The target is Type II secretion system protein H from Methylogaea oryzae.

Target sequence: MTQLEVFVATGVLGILATTALPSFQGLMERIRARGAAEGLYADMNYSKSEAIRRGVAVKVVITGGSAWSYCVTTDSCADGVLRSVSGGDFPGVTLTSTRALPLAVGFDPRRGTTGQSTTLTLQCGAASYSVVVSSMGRIRYK

Starting minibinder sequence: SDELVREIIDELTRVARKYATKLPAAVVINELIRRLTRFIDKNQDELSYEQKMRAPQGFLNAVAIVQAAH

Here is the predicted structure of the unmutated complex.
Amino acid sequence: MTQLEVFVATGVLGILATTALPSFQGLMERIRARGAAEGLYADMNYSKSEAIRRGVAVKVVITGGSAWSYCVTTDSCADGVLRSVSGGDFPGVTLTSTRALPLAVGFDPRRGTTGQSTTLTLQCGAASYSVVVSSMGRIRYK
Amino acid sequence: SDELVREIIDELTRVARKYATKLPAAVVINELIRRLTRFIDKNQDELSYEQKMRAPQGFLNAVAIVQAAH
Repeated sequence: MTQLEVFVATGVLGILATTALPSFQGLMERIRARGAAEGLYADMNYSKSEAIRRGVAVKVVITGGSAWSYCVTTDSCADGVLRSVSGGDFPGVTLTSTRALPLAVGFDPRRGTTGQSTTLTLQCGAASYSVVVSSMGRIRYK
Repeated sequence: SDELVREIIDELTRVARKYATKLPAAVVINELIRRLTRFIDKNQDELSYEQKMRAPQGFLNAVAIVQAAH
């Protein structure tokens, strides 16, 4: 590729970046934040269903920060793990909570109650989606 | 579904090829992102995260077609 060809290609990319990049970035931010939140919503419902089915407590143990992660477990993230998710699969998404992180959302095996309300928010840029788990075990996505 | 993702990728390619030499690059690229955005918003419940991440690759490929024409 000659220097002229590289120079022309770089110039055209620069023009396109100034016109379309903010719109594309916004779309990607929404996709990533929503994907993380929908995954967490599904895993909360999975954890509740598994607690009832297995007859033992199942919990979602969540570590926060820029490198957030969570696992679904009957014991800990080192033992009894049923599922795990890394924030690295959702670049740029942050996870925050109404409760201090790290935290656990545990589902009681009899009725799937958690005993305390937890709101978890997945955000990327301006895009923000929340999973709300009530003390009674109701799980909502918003 | 994978069929929906293939359909949007093909649509973006067709739009790029049809208009790349007929309209200013910025106009074509804005139309491509508008169509991609509408596709994602319309099919949120039917697409997995991995599928939603593949459709934007079609946009980038279509942008390359527009660039080659200018």

All structures and binding effects described here are computational predictions, and none comes from an experiment.

## Candidate 1: I40L

With I40L, predicted affinity is lower than for the starting design, which serves as the parent. Ile40, on the binder's second helix, lies against target Leu27 and Ile31, whereas leucine reaches only Leu27. Binder Tyr49 also loses its contact with target Arg32 and its hydrogen bond to the backbone of target Asp89. The two side chains are equal in size, so the position of the branch probably matters. Ile40 stays.

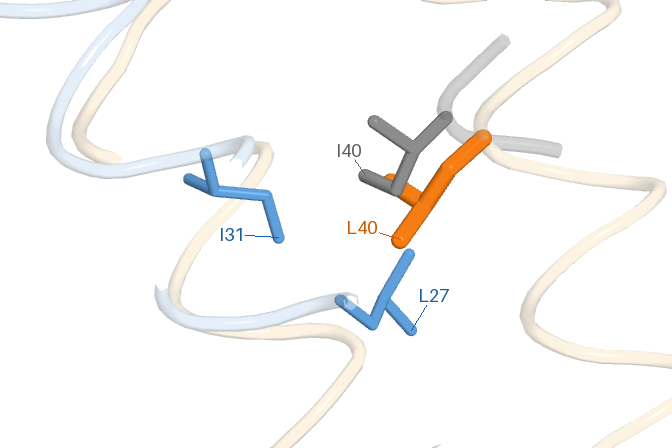
I40L beside target Leu27 and Ile31, with the old side chain in gray, the new one in orange and the target's residues in blue. The close-ups each come from a single predicted structure, whose polar contacts are dashed; only those that persist from model to model count as bonds in the text.

## Candidate 2: Y49K

Y49K is predicted to bind far more weakly than the parent. Tyr49, on the binder's third helix, rests against target Ile31, Arg32, Gly35 and Phe90 and hydrogen-bonds to the Asp89 backbone. The lysine variant yields no reliable model of the complex, so its contacts are unknown. A slender, charged chain is probably a poor substitute for the broad ring, and the tyrosine is kept.

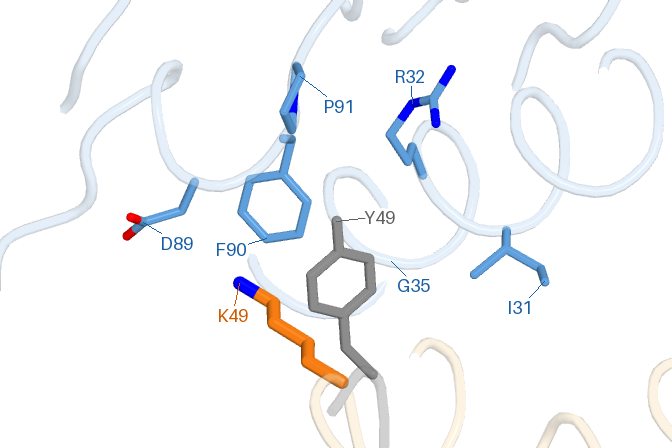
Y49K laid onto the parent's pose, with target Ile31, Arg32, Gly35, Asp89 and Phe90.

## Candidate 3: L60I

L60I leaves predicted binding essentially unchanged. Leucine and isoleucine at this third-helix position both contact target Phe24, which suggests that either hydrophobic shape serves here. The parent keeps Leu60.

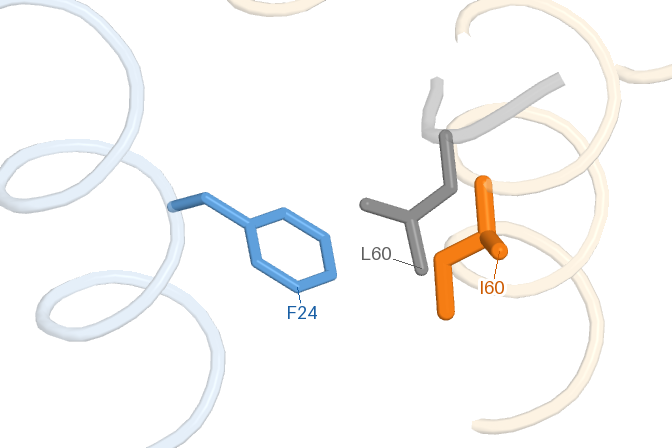
L60I next to target Phe24.

## Candidate 4: A26N + T37W

A26N + T37W underperforms the parent in silico. Both mutations are on the binder's second helix, where position 26 has no consistent target contact as alanine or asparagine. Thr37 only grazes target Leu27 and Arg30, while tryptophan lies against both and against target Gly26. Binder Gln44 also gains a hydrogen bond to target Arg34. These added contacts do not explain the decline, and neither mutation is carried forward.

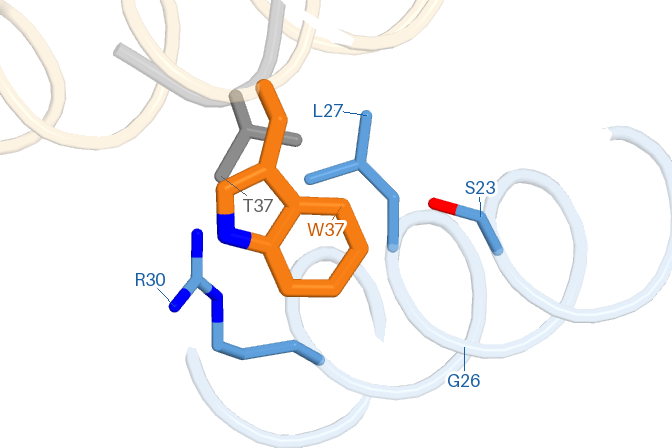
T37W among target Ser23, Gly26, Leu27 and Arg30.

## Candidate 5: T37F

T37F is predicted to destabilize the complex. The phenylalanine contacts target Ser23 and Leu27, and binder Gln44 again hydrogen-bonds to target Arg34, but binder Ile33 loses its contact with Ser23. Taken with the tryptophan variant, this suggests that a large ring at position 37 adds contact at some cost to the surrounding fit. Thr37 stays.

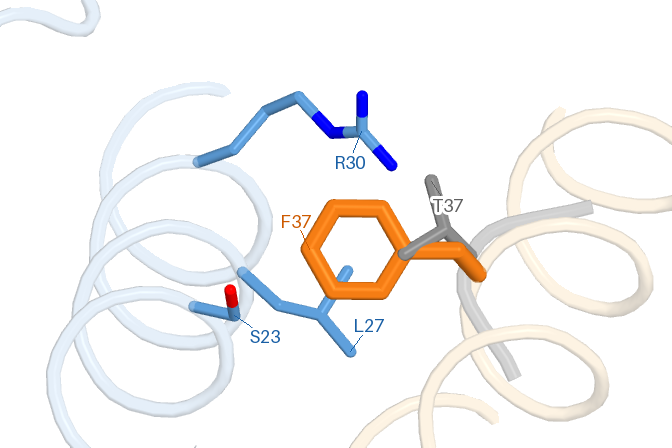
T37F near target Ser23, Leu27 and Arg30.

## Candidate 6: K52E + P56L

Predicted binding is much weaker with K52E + P56L, both on the binder's third helix. In the parent, Lys52 forms a salt bridge with target Glu38 despite the nearby positive charge of target Arg34, and Pro56 sits against target Phe24 and Met28. The variant cannot be placed reliably on the target. Glutamate could repel Glu38, and leucine could be too long for the space that proline occupies, but the two effects cannot be separated. The parent is retained.

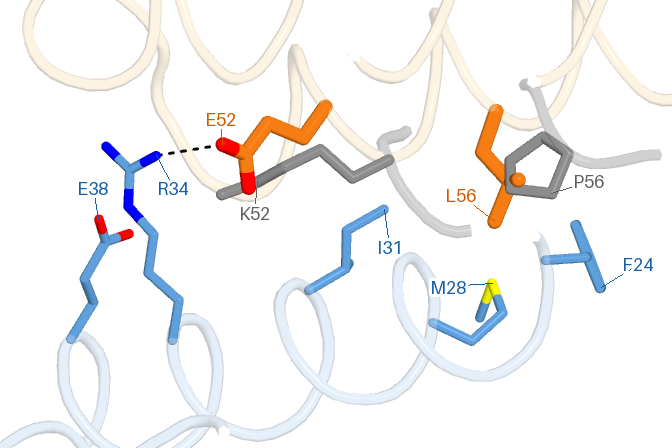
K52E + P56L with target Phe24, Met28, Ile31, Arg34 and Glu38.

## Candidate 7: P56F

P56F on its own is predicted to destabilize the complex severely. Proline's compact ring fits against target Phe24 and Met28, but with phenylalanine no dependable binding arrangement emerges. Crowding is a plausible cause, and it would also fit the leucine variant. The mutation is dropped.

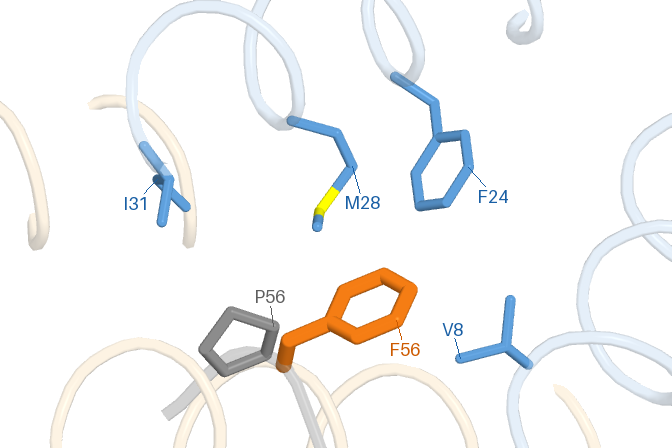
P56F beside target Val8, Phe24, Met28 and Ile31.

## Candidate 8: K52Y + F59L

For K52Y + F59L, predicted affinity is far lower. Tyrosine removes the charge that pairs binder Lys52 with target Glu38, while leucine replaces the third-helix ring of Phe59, which contacts target Phe24. The model gives no trustworthy placement of the binder. Either loss could be responsible, so Lys52 and Phe59 are both kept without either being proven essential.

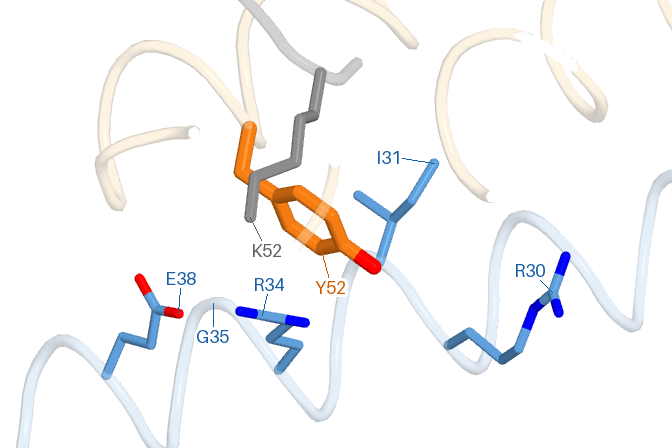
K52Y near target Ile31, Arg34, Gly35 and Glu38.

## Candidate 9: T37N + Y49W

T37N + Y49W underperforms by a wide margin in silico. Asparagine replaces a binder threonine that has only marginal contact with target Leu27 and Arg30. Tryptophan replaces the much more involved Tyr49, adding bulk beside target Gly35 and removing the hydroxyl. The bound structure is too uncertain to read. Given the lysine result, position 49 is the likelier cause, although this pair does not isolate it. Neither mutation is kept.

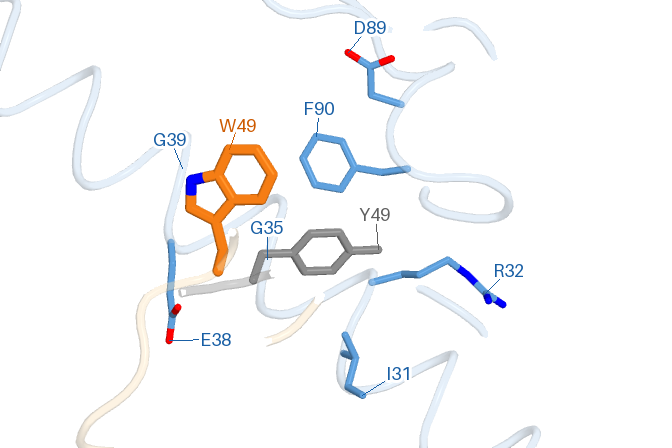
Y49W among target Ile31, Arg32, Gly35, Asp89 and Phe90.

## Candidate 10: T37V + I40M

The T37V + I40M candidate is predicted to bind much more weakly. Valine preserves the shape of binder Thr37 but lacks its hydroxyl, and methionine puts a flexible, unbranched chain where Ile40 meets target Leu27 and Ile31. No reliable complex is obtained. The result agrees with the shape preference suggested by I40L, but the valine may also contribute. The parent stands.

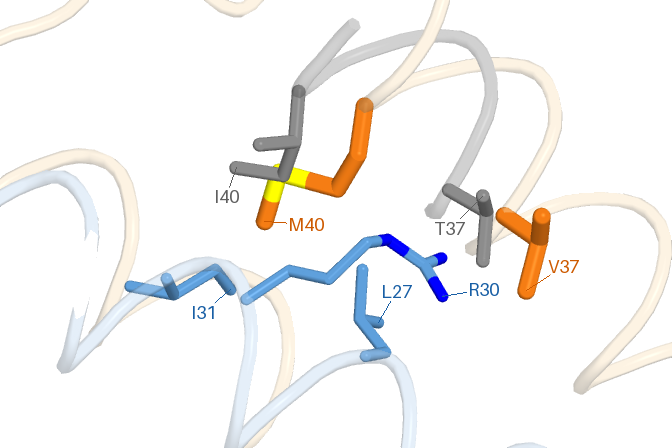
T37V + I40M alongside target Leu27, Arg30 and Ile31.

## Candidate 11: Q67R

With Q67R, predicted affinity is about the same as the parent's. Gln67, near the end of the binder's third helix, has no persistent contact with the target, and arginine only brushes target Ala9 and Leu13. Neither offers a charged partner, which may be why the longer side chain brings no benefit. Gln67 stays.

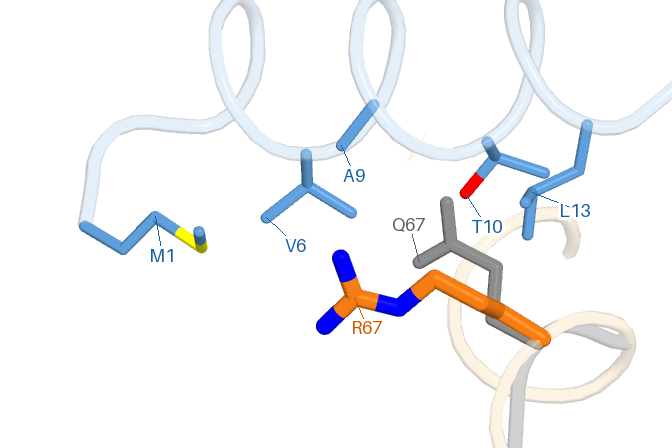
Q67R near target Val6, Ala9, Thr10 and Leu13, with the old binder laid onto the new pose.

## Candidate 12: I33V + L36M

Predicted binding is weaker for I33V + L36M, both on the binder's second helix. Ile33 contacts target Ser23 and Phe24, but the shorter valine reaches only Ser23. Methionine preserves the contacts of Leu36 with target Phe24 and Leu27. Binder Leu60 also comes away from Phe24, so thinner coverage of that ring is a reasonable explanation, though it cannot be assigned to one mutation. Both are discarded.

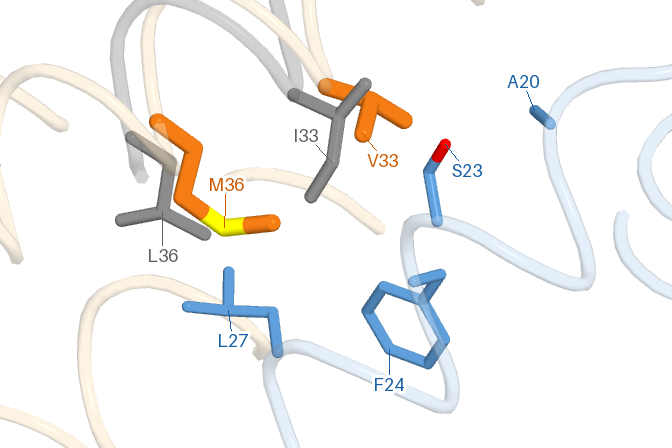
I33V + L36M with target Ala20, Ser23, Phe24 and Leu27.

## Candidate 13: A26N + I40V

A26N + I40V performs on a par with the parent in silico. Binder position 26 again makes no lasting contact, and Val40 retains both target Leu27 and Ile31. Valine, like isoleucine, branches at the beta carbon, while leucine and methionine do not. That pattern suggests bulk close to the backbone matters more here than length. With no gain, the parent is unchanged.

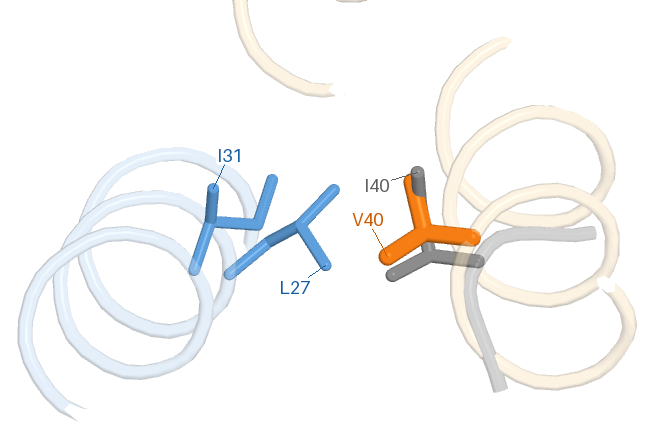
I40V against target Leu27 and Ile31.

## Candidate 14: P56V

P56V is predicted to bind far more tightly than the parent. Valine contacts target Phe24 and Met28 just as proline does, but the binder shifts on the target. Binder Phe59 gains target Ile15, and binder Leu60 leaves Phe24 for target Gly11, engaging an earlier helical stretch of the target.

Valine is compact, unlike the leucine and phenylalanine tried here, and it restores the backbone NH that proline lacks. It may therefore let the third helix settle into a more regular shape without crowding the interface. This candidate becomes the parent.

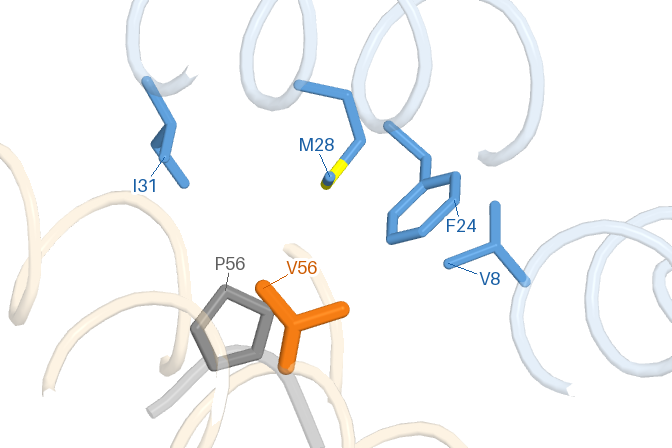
P56V beside target Val8, Phe24, Met28 and Ile31.

## Candidate 15: Q44T + M53F

Against the new parent, Q44T + M53F has lower predicted affinity. On the binder's second helix, threonine keeps the contact of Gln44 with target Arg34. On the third, phenylalanine keeps that of Met53 with target Met28. The unchanged partners leave the decline unexplained, and neither mutation is carried forward.

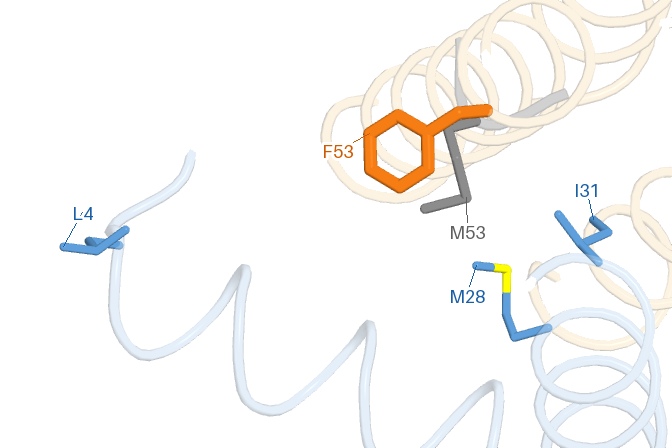
M53F near target Leu4, Met28 and Ile31.

## Candidate 16: L60I

In the Val56 background, L60I makes no appreciable difference to predicted binding. Binder Leu60 now lies against target Val8 and Gly11. Isoleucine keeps these and adds target Val12, while binder Asn61 picks up target Phe7. Position 60 thus appears to accept either isomer in both poses, and the extra contacts bring no clear advantage. Leu60 stays.

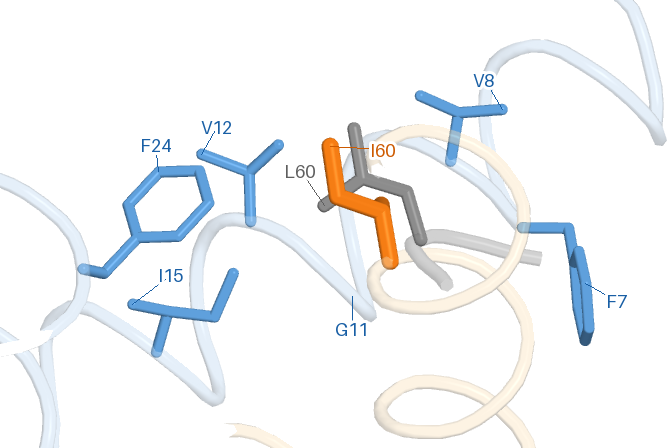
L60I among target Phe7, Val8, Gly11, Val12, Ile15 and Phe24.

## Candidate 17: I33L + Q44A

I33L + Q44A is predicted to stabilize the complex. Binder Leu33 retains target Ser23 and Phe24 and extends to target Ala20, while binder Ala44 gives up most of the glutamine's contact with target Arg34. Wider hydrophobic coverage at position 33 would fit the opposite result for the valine variant. Leucine and alanine also both favor helices, so the gain may come from either mutation or both. The pair is kept.

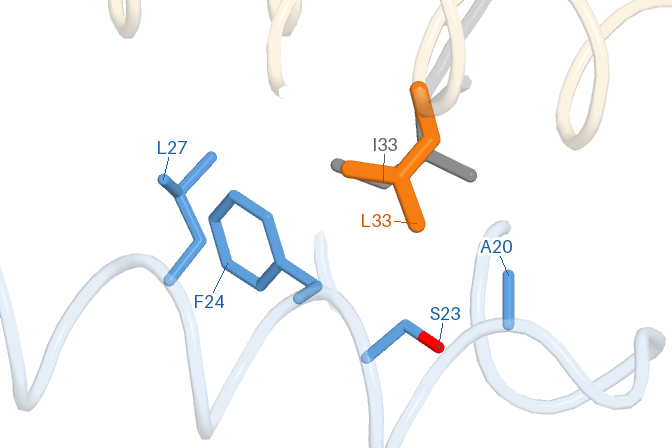
I33L against target Ala20, Ser23, Phe24 and Leu27.

## The final design

Candidate 17 is the best design overall and carries I33L + Q44A + P56V. Its predicted binding is far stronger than that of the starting design, and its interface is modelled with confidence.

Final sequence: SDELVREIIDELTRVARKYATKLPAAVVINELLRRLTRFIDKNADELSYEQKMRAVQGFLNAVAIVQAAH

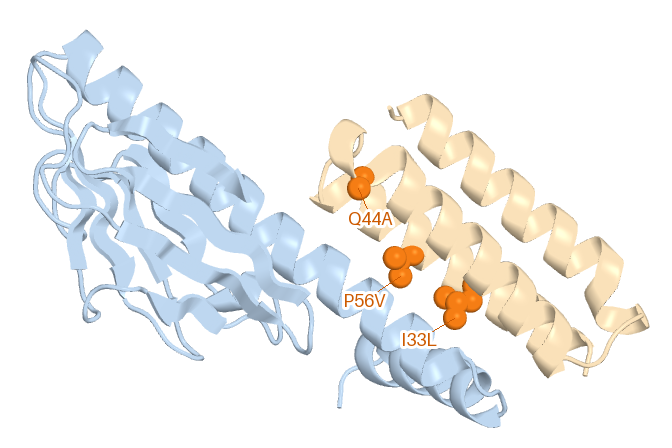
The whole final complex, with the target in pale blue, the binder in pale orange and the side chains that differ from the start as orange spheres.

## What the predictions favor

The predictions favor a pair of binder helices covering the target's hydrophobic Phe24, Leu27, Met28 and Ile31. On the third helix, position 56 does best with a compact valine against target Phe24 and Met28, the only single mutation that raises predicted affinity. Beside it, Met53 meets target Met28 and Phe59 spans target Ile15 and Phe24. Position 49 does best as tyrosine, lying against target Ile31, Arg32, Gly35 and Phe90.

On the second helix, position 40 suits a beta-branched isoleucine or valine against target Leu27 and Ile31. Leu36 also covers Leu27, and leucine at 33, tested together with alanine at 44, spans target Ala20, Ser23 and Phe24. Binder Asp41 and Asp45 form salt bridges with target Arg30 and Arg34 in both the starting and final models, though neither is tested by mutation. Binder Lys52 ends up against target Ile31 without its Glu38 salt bridge, so the need for its charge is uncertain. At the margins, binder Ala26 and Ile29 touch target Thr18 and binder Gln67 touches target Gly14, while position 60 tolerates leucine or isoleucine.

The predictions argue against large side chains at binder position 56, aromatic rings at 37, leucine at 40 and lysine at 49. Methionine at 40, tryptophan at 49, valine at 33 and replacements of Lys52 are also suspect, but only on evidence from paired mutations. Side-chain shape appears to matter more on this target than simply adding contacts.